# Reshaping a minibinder against a tail fiber assembly protein

How does a small helical protein grip a surface that is greasy in some places, charged in others, and lined with exposed backbone in between? This site on a tail fiber assembly protein poses that problem. Nonpolar patches offer packing, but any polar group that leaves water to join the interface needs a partner in return.

Target sequence: MKNYIFCDQNDKYSPAVLNSFYRVADKADYEKAGTWPDKFVEVTDDEFAEFTGTAPVGKVLVSAAGKPEWIDIPAPTHDVLVSLAEQNRQSLIDSATRSISIIQLKLQAGRNLTDSEKQQLNVTLDYIDALDAIDAASAPDINWPTPPVV

Starting binder, 94 residues: SRTLLEQADNPLIAMWIEFVQFQQGLRQARNAIPELAAKVAGGSGTRAELRRLVEEYERRVEEARERFPGLDVDEAVAALDRQADEVLEEFERQ

Here is the predicted structure of the unmutated complex.
């Protein structure tokens, strides 16, 4: 049963709506709004449920010859990988910094640290130093240091 | 050549997969706005439902910007924001 349509580009909207589905039973509402697509393909109820549901792992929806299709997620560009590496480095530094925030407050207050706190501070600072030394341009081939065990 | 899923123990590849999946979900949520707007114009939807949908979409856009600050969450998201605002403004004038 084909109760739905798929439109890869609906130019009745500005900007155009991409890869959208419409119920045939609602056609009159869309015509009243002026947004029923000029070009489309009919799809079955099963196709509608598949392509409007959760994408399969590692897949994205595209239009192939005007029909919905799952394809593999494209590989990231090098510029994207560098940006992700910079983001991951900063996130790890921020997390490591938060893990020693109480130790930092004790030092600022002039309190003595226990031997365990001194070790945790030094291990965490060494970890942050290793993160700061990472060359993000070498993404994706980065050896991420192991976070300290607390 | 290896698929991206086979490389997912690389944390950068895992982050990329998550970003693409999140962006696809955001586009699906964005597409629901003009669908409901057409139903409101046709009398089968409500302005209150449309407003709630737009507000939820805007919240998800803000989440995307927080989760992926180093990536261009993109011109497509910005274009979707402009269209969502126009739909809501048009209904408020009626």
């Amino acid at each position: 049963m084909k109760n739905y349509i798929f439109c890869d580009q609906n130019d009745k909207y500005s900007p155009a709506v991409l890869n959208s589905f419409y119920r045939v039973a609602d056609k009159a509402d869309y015509e009243k709004a002026g947004t029923w697509p000029d070009k489309f393909v009919e799809v079955t109820d099963d196709e509608f449920a598949e392509f409007t549901g959760t994408a399969p792992v590692g897949k994205v929806l595209v239009s192939a010859a005007g029909k919905p299709e799952w394809i593999d997620i494209p590989a990231p560009t090098h510029d994207v990988l560098v940006s992700l590496a910079e983001q991951n480095r900063q996130s790890l530094i921020d997390s490591a910094t938060r893990s020693i925030s109480i130790i930092q407050l004790k030092l600022q207050a002039g309190r003595n640290l226990t031997d365990s706190e001194k070790q945790q501070l030094n291990v965490t600072l060494d970890y942050i130093d290793a993160l700061d030394a990472i060359d993000a341009a070498s993404a994706p081939d980065i050896n991420w240091p192991t976070p300290p065990v607390v | 050549s290896r698929t991206l899923l086979e490389q997912a123990d690389n944390p950068l590849i895992a982050m990329w997969i998550e970003f693409v999946q999140f962006q696809q979900g955001l586009r699906q949520a964005r597409n629901a706005i003009p669908e409901l707007a057409a139903k409101v114009a046709g009398g089968s939807g409500t302005r209150a439902e449309l407003r709630r949908l737009v507000e939820e979409y805007e919240r998800r856009v803000e989440e995307a910007r927080e989760r992926f600050p180093g990536l261009d969450v993109d011109e497509a998201v910005a274009a979707l924001d402009r269209q969502a605002d126009e739909v809501l403004e048009e209904f408020e004038r009626q």

Nothing here is measured in a laboratory: the structures and the outcomes are all computed predictions. Each mutant is built on, and compared with, the best design so far, which we call the reference.

## Pro34Leu

Problem: Pro34, in the binder's first helix, rests against target Tyr13. Is Pro34Leu predicted to make the binder less sticky?

Solution: No, it is predicted to be stickier, and it becomes the reference. Leu34 keeps Tyr13 and also reaches target Val17, while binder Arg27 and Arg30 gain contacts and Gly70 loses a hydrogen bond. Leucine probably covers this nonpolar patch better, and it restores the helical backbone NH that proline lacks.

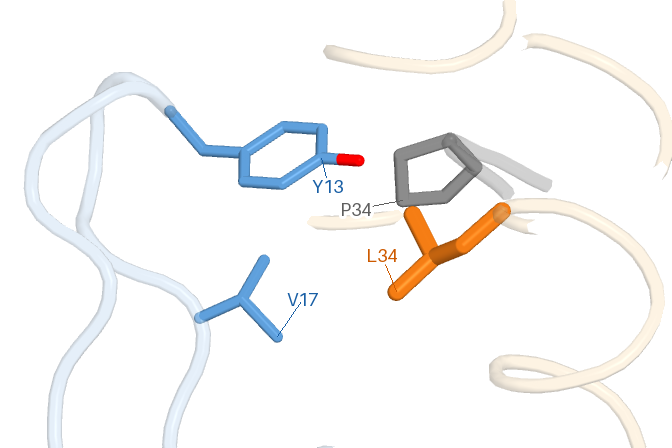
Pro34Leu beside target Tyr13 and Val17, with the old side chain gray, the new one orange and target residues blue. Throughout, dashed lines are the polar contacts of just the one model drawn; only those that persist from model to model count as bonds in the text.

## Arg30Val

Problem: One helical turn away, binder Arg30 lies against target Val17 and hydrogen-bonds to the backbone of Leu18. Is Arg30Val bad news for binding?

Solution: No, good news: predicted binding rises, and we carry the replacement forward. Val30 has no lasting target contact, and some packing elsewhere disappears, but binder Gln83 gains a hydrogen bond to the backbone of target Ala16. Removing a long, charged side chain may let neighboring parts settle closer, though the contacts alone do not establish that.

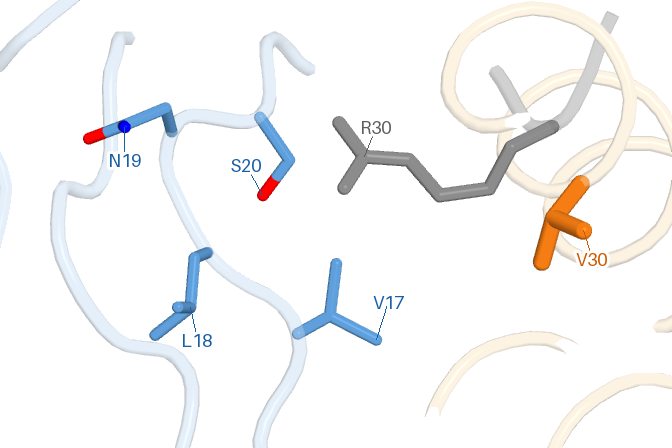
Arg30Val with target Val17, Leu18, Asn19 and Ser20.

## Asn31Gln

Problem: Next door, binder Asn31 only grazes target Val17 and Ser20. Suppose we claim that Asn31Gln binds better than the reference. Do you agree?

Solution: The prediction agrees, and this mutant becomes the reference. Gln31 sits against Ser20, while binder Ile13 regains target Pro76 and binder Ala41 meets target Lys32. The extra methylene plausibly lets the same amide chemistry span the gap.

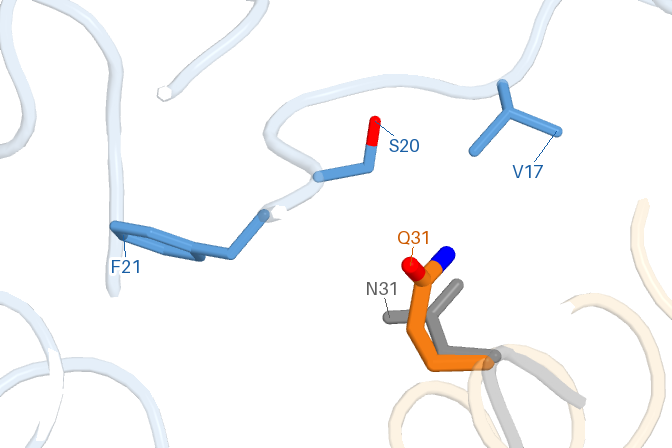
Asn31Gln with target Val17, Ser20 and Phe21.

## Thr3Met

Problem: Thr3, in the binder's opening loop, brushes target Asp72. Would you rate Thr3Met positive, negative or null for affinity?

Solution: Null, by prediction, so the reference stands. Met3 also just brushes Asp72, and a carboxylate probably offers little to a greasy side chain.

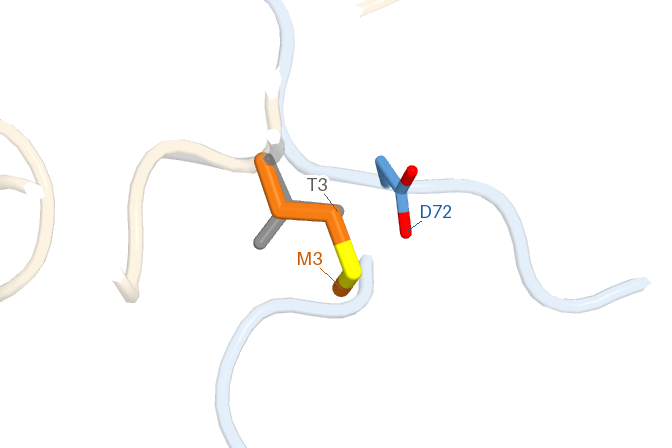
Thr3Met near target Asp72.

## Gln24Leu

Problem: Gln24, midway along the binder's first helix, hydrogen-bonds to the backbone of target Lys59 and Leu61 and leans on Val60. Does Gln24Leu give better affinity than the reference?

Solution: No, predicted affinity is about equal, and we keep glutamine. Leu24 retains Val60 but cannot form the hydrogen bonds, and binder Gln31 leaves target Ser20. Those bonds may be worth little more than the bonds to water they displace.

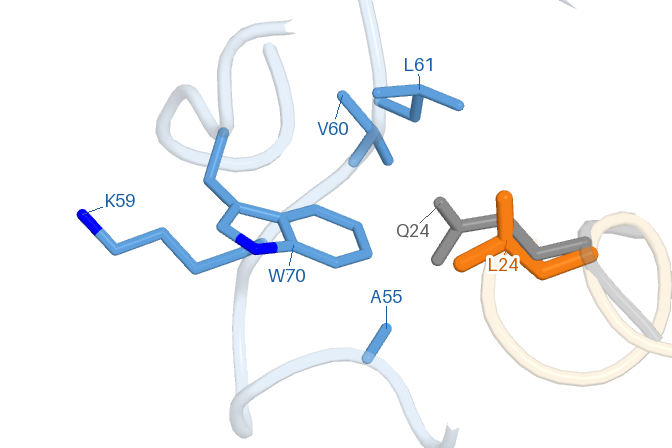
Gln24Leu with target Ala55, Lys59, Val60, Leu61 and Trp70.

## Gln24Asn

Problem: Gln24Asn shortens the binder amide that reaches target Lys59, Val60 and Leu61. What affinity change do you expect?

Solution: None to speak of is predicted, and the reference stays. Asn24 loses all these contacts and merely skims target Ala55, while binder Arg27 gains a hydrogen bond to the backbone of target Asn19. Taken with leucine, this suggests that the contacts of Gln24 are dispensable.

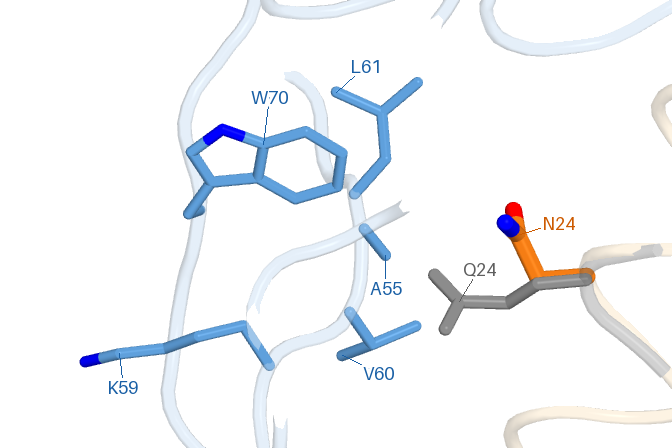
Gln24Asn with target Ala55, Lys59, Val60, Leu61 and Trp70.

## Leu5Tyr

Problem: Leu5, in the binder's opening loop, rests on target Val57. Is Leu5Tyr predicted to be less sticky?

Solution: No, it is modelled as equally sticky, and leucine remains. Tyr5 rests on the same valine, so the larger ring apparently finds nothing more to cover.

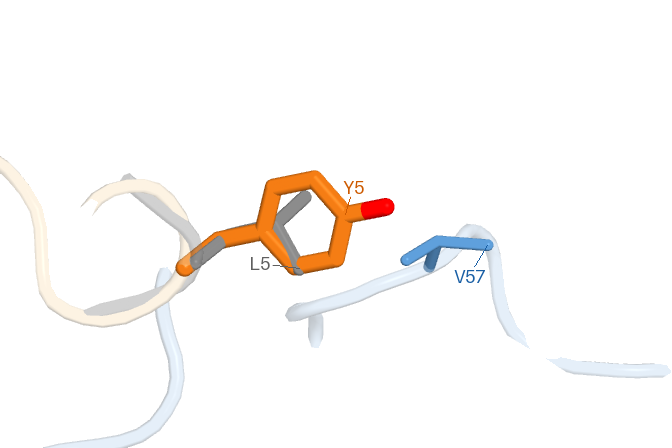
Leu5Tyr beside target Val57.

## Gln28Glu

Problem: Gln28, in the binder's first helix, hydrogen-bonds to the backbone of target Gly53. Is Gln28Glu bad news for binding?

Solution: The predicted news is neutral, and the reference holds. Glu28 keeps no stable contact, likely because a carboxylate cannot donate to a backbone carbonyl. Binder Gln24 loses its hydrogen bonds too, while Met15 picks up target Asn88. This polar network seems to contribute little overall.

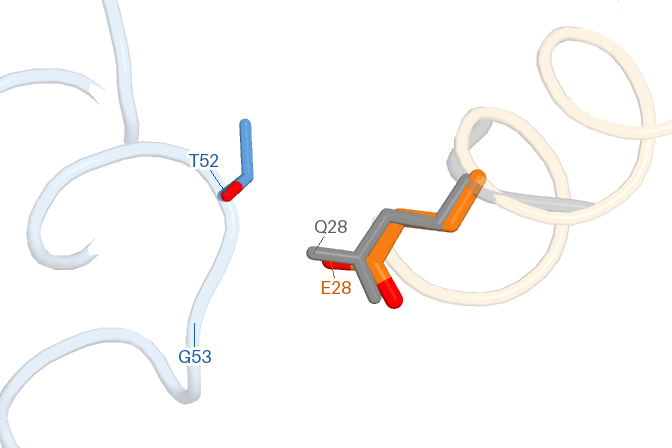
Gln28Glu with target Thr52 and Gly53.

## Leu5Lys

Problem: Leu5Lys puts a positive charge where binder leucine meets target Val57. Do you agree that this makes a better binder?

Solution: The prediction disagrees: it is about equal, and we leave it behind. Lys5 hardly reaches Val57, and binder Met15 gains target Asn88. The Val57 contact is probably peripheral.

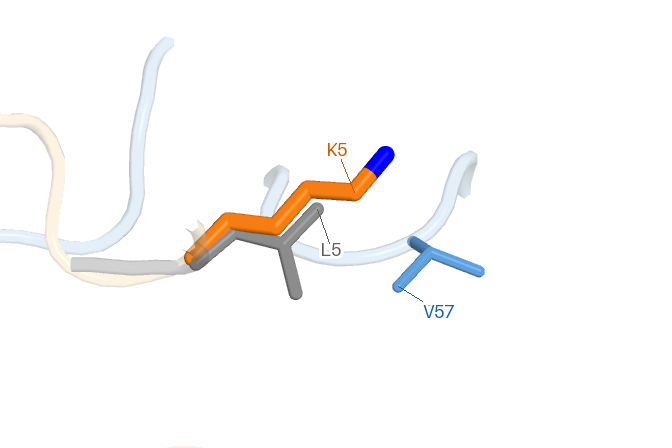
Leu5Lys near target Val57.

## Pro11Ala

Problem: Pro11 starts the binder's first helix and lies against target Trp144. Is Pro11Ala positive, negative or null for affinity?

Solution: Null is the computed answer, so proline stays. Ala11 loses the tryptophan, while binder Gly70 gains a backbone hydrogen bond to target Ser83. Either the ring contact is minor or the new bond offsets its loss.

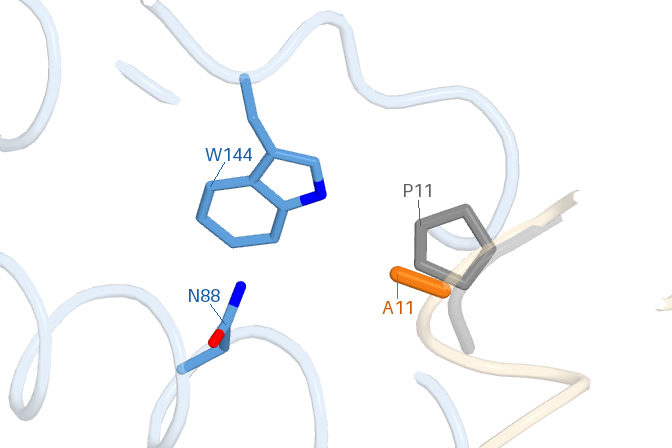
Pro11Ala with target Asn88 and Trp144.

## Phe68Leu

Problem: Phe68, in the loop after the binder's second helix, only glances off target Gln87. Does Phe68Leu give better affinity than the reference?

Solution: No, predicted affinity is poorer, and we keep phenylalanine. Leu68 has no regular target partner. Binder Leu5, Leu12 and Met15 gain packing, but Ile17 loses target Ile73 and Ala41 loses target Lys32. Such scattered shifts suggest that the ring supports the binder's own shape, although the contacts cannot confirm it.

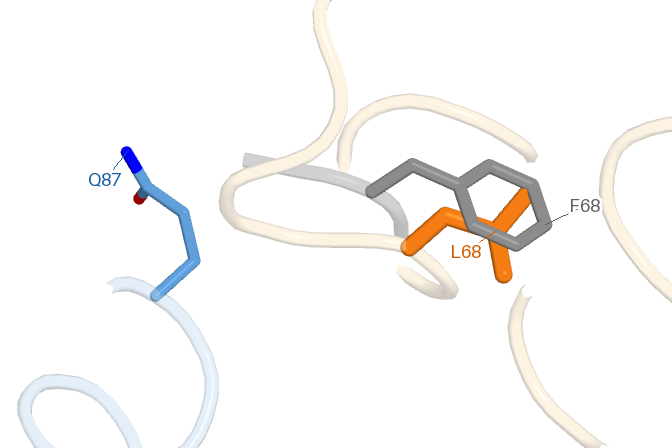
Phe68Leu near target Gln87.

## Leu5Glu

Problem: Leu5Glu brings a negative charge to the binder's contact with target Val57. What affinity change do you expect?

Solution: None to speak of is predicted, and the reference is unchanged. Glu5 still lies on Val57. Since aromatic, positive and negative side chains all fare alike, this position probably remains largely open to water.

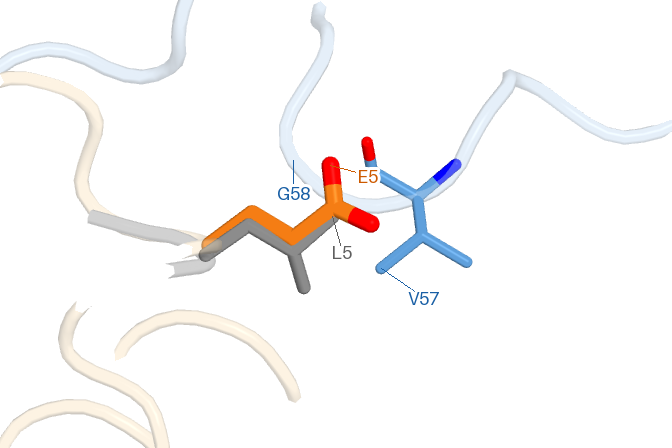
Leu5Glu with target Val57 and Gly58.

## Glu35Phe

Problem: Glu35, in the binder's first helix, forms a salt bridge with target Arg23 but sits near the like charge of Asp26. Is Glu35Phe predicted to be less sticky?

Solution: No, it is predicted to be equally sticky, so glutamate stays. Phe35 lies against Arg23, binder Lys39 gains a salt bridge to target Asp29, and binder Leu12 reaches target Trp144. Losing an attraction and a repulsion together may roughly cancel.

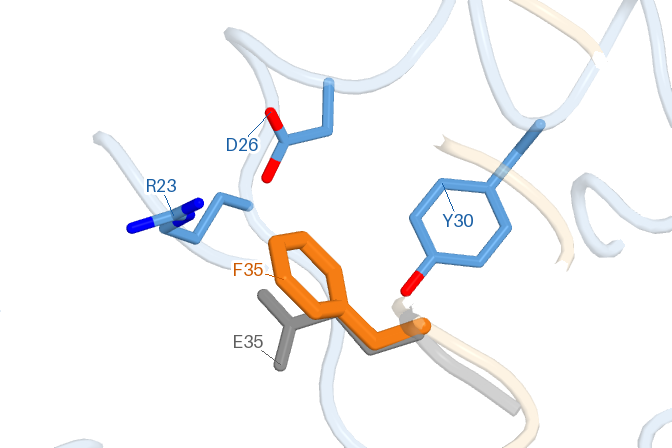
Glu35Phe with target Arg23, Asp26 and Tyr30.

## Gly42Met

Problem: Gly42, at the end of the binder's first helix, lightly touches target Asp29 and Lys32. Is Gly42Met bad news for binding?

Solution: Yes, predicted binding suffers greatly, and we keep glycine. Met42 only skims Asp29. Binder Ala38 and Ala41 come away from target Asp29 and Lys32, and the salt bridge from binder Lys39 to target Asp26 breaks, though Met15 gains target Asn88. Methionine probably wedges the surfaces apart, or distorts a helix end that suits glycine.

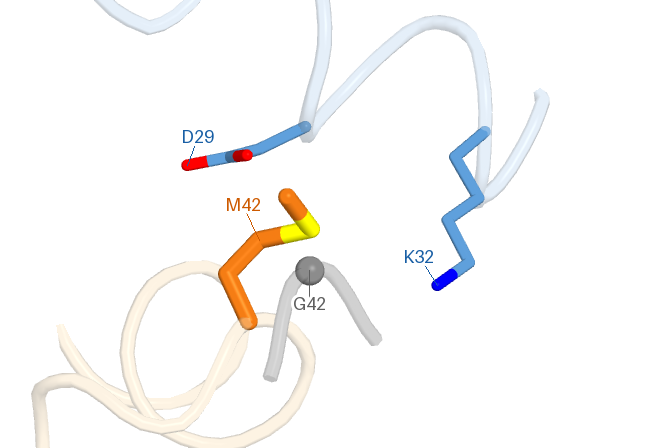
Gly42Met with target Asp29 and Lys32.

## Gln31Trp

Problem: Binder Gln31 sits against target Ser20. Suppose we claim that Gln31Trp binds better. Do you agree?

Solution: The prediction disagrees: it is about equal, and glutamine remains. Trp31 spreads across target Asn19, Ser20, Phe21, Thr52 and Leu61, but binder Gln24 loses its hold on Lys59, Val60 and Leu61. Other mutants shed those Gln24 contacts harmlessly, so their loss does not readily explain why the broader packing brings no gain.

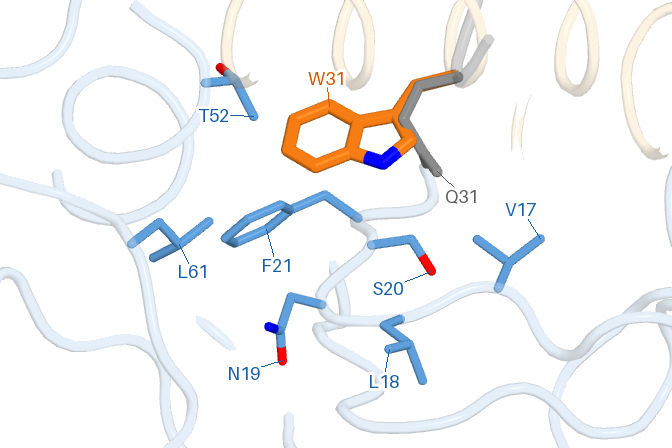
Gln31Trp with target Val17 through Phe21, Thr52 and Leu61.

## Gln21Arg

Problem: Gln21, in the binder's first helix, grazes target Val57 and Gly58. Is Gln21Arg positive, negative or null for affinity?

Solution: Null, according to the prediction, so the reference stands. Arg21 skims the target loop from Thr54 to Val57, and binder Gln24 loses its hydrogen bond to target Leu61. That stretch has no acidic side chain, which may leave the new charge unrewarded.

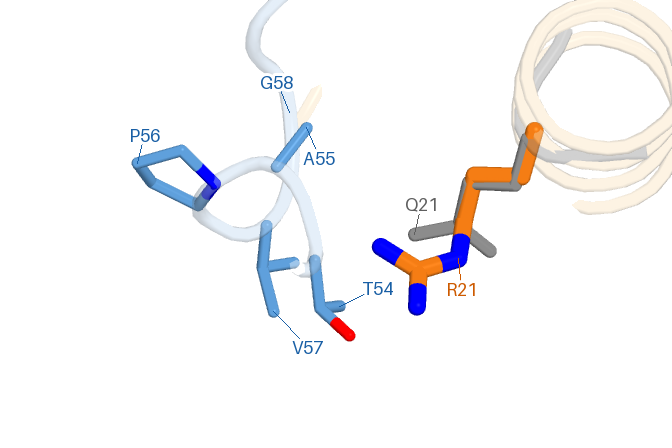
Gln21Arg with target Thr54, Ala55, Pro56, Val57 and Gly58.

## What the target wants

The best design is Pro34Leu/Arg30Val/Asn31Gln. It is predicted to bind far better than the starting design, and its modelled interface is a confident one.

Final sequence: SRTLLEQADNPLIAMWIEFVQFQQGLRQAVQAILELAAKVAGGSGTRAELRRLVEEYERRVEEARERFPGLDVDEAVAALDRQADEVLEEFERQ

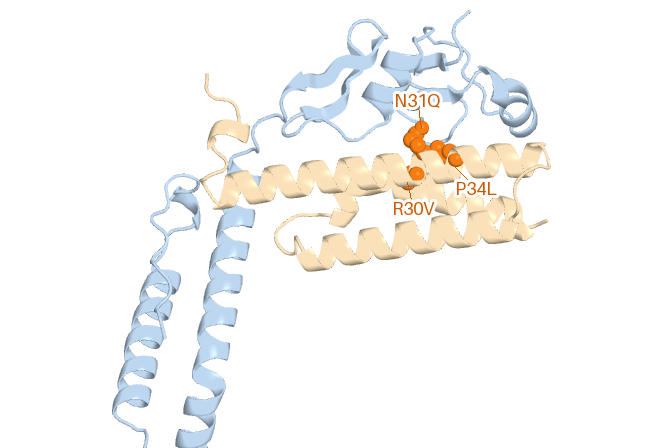
The final complex, with the target pale blue, the binder pale orange and the side chains that differ from the start as orange spheres.

In the model, the binder's first helix carries most of the interface. Its nonpolar Leu12, Ile13, Met15, Trp16, Ile17 and Val20, helped by Leu4 and Leu71 in the loops, cover target Ile73, Pro76, Val80, Leu84 and Ala85. Binder Gln83 adds hydrogen bonds to the backbone of target Pro15 and Ala16. None of these binder residues is replaced here, so their importance is inferred from structure alone.

The predictions favor leucine at binder position 34, against target Tyr13 and Val17, and compact valine over arginine at 30. At 31 they favor more reach than asparagine offers, with glutamine doing as well as tryptophan. Near the target's Asp26 to Ala33 stretch they favor a close approach, with small Ala38, Ala41 and Gly42 and a positive Lys39 facing Asp26.

Binder positions 3, 5, 11, 21, 24, 28 and 35 tolerate the replacements tried, without predicted gain. What the predictions advise against is bulk at position 42 and trading the ring of Phe68 for leucine, even though both residues scarcely meet the target.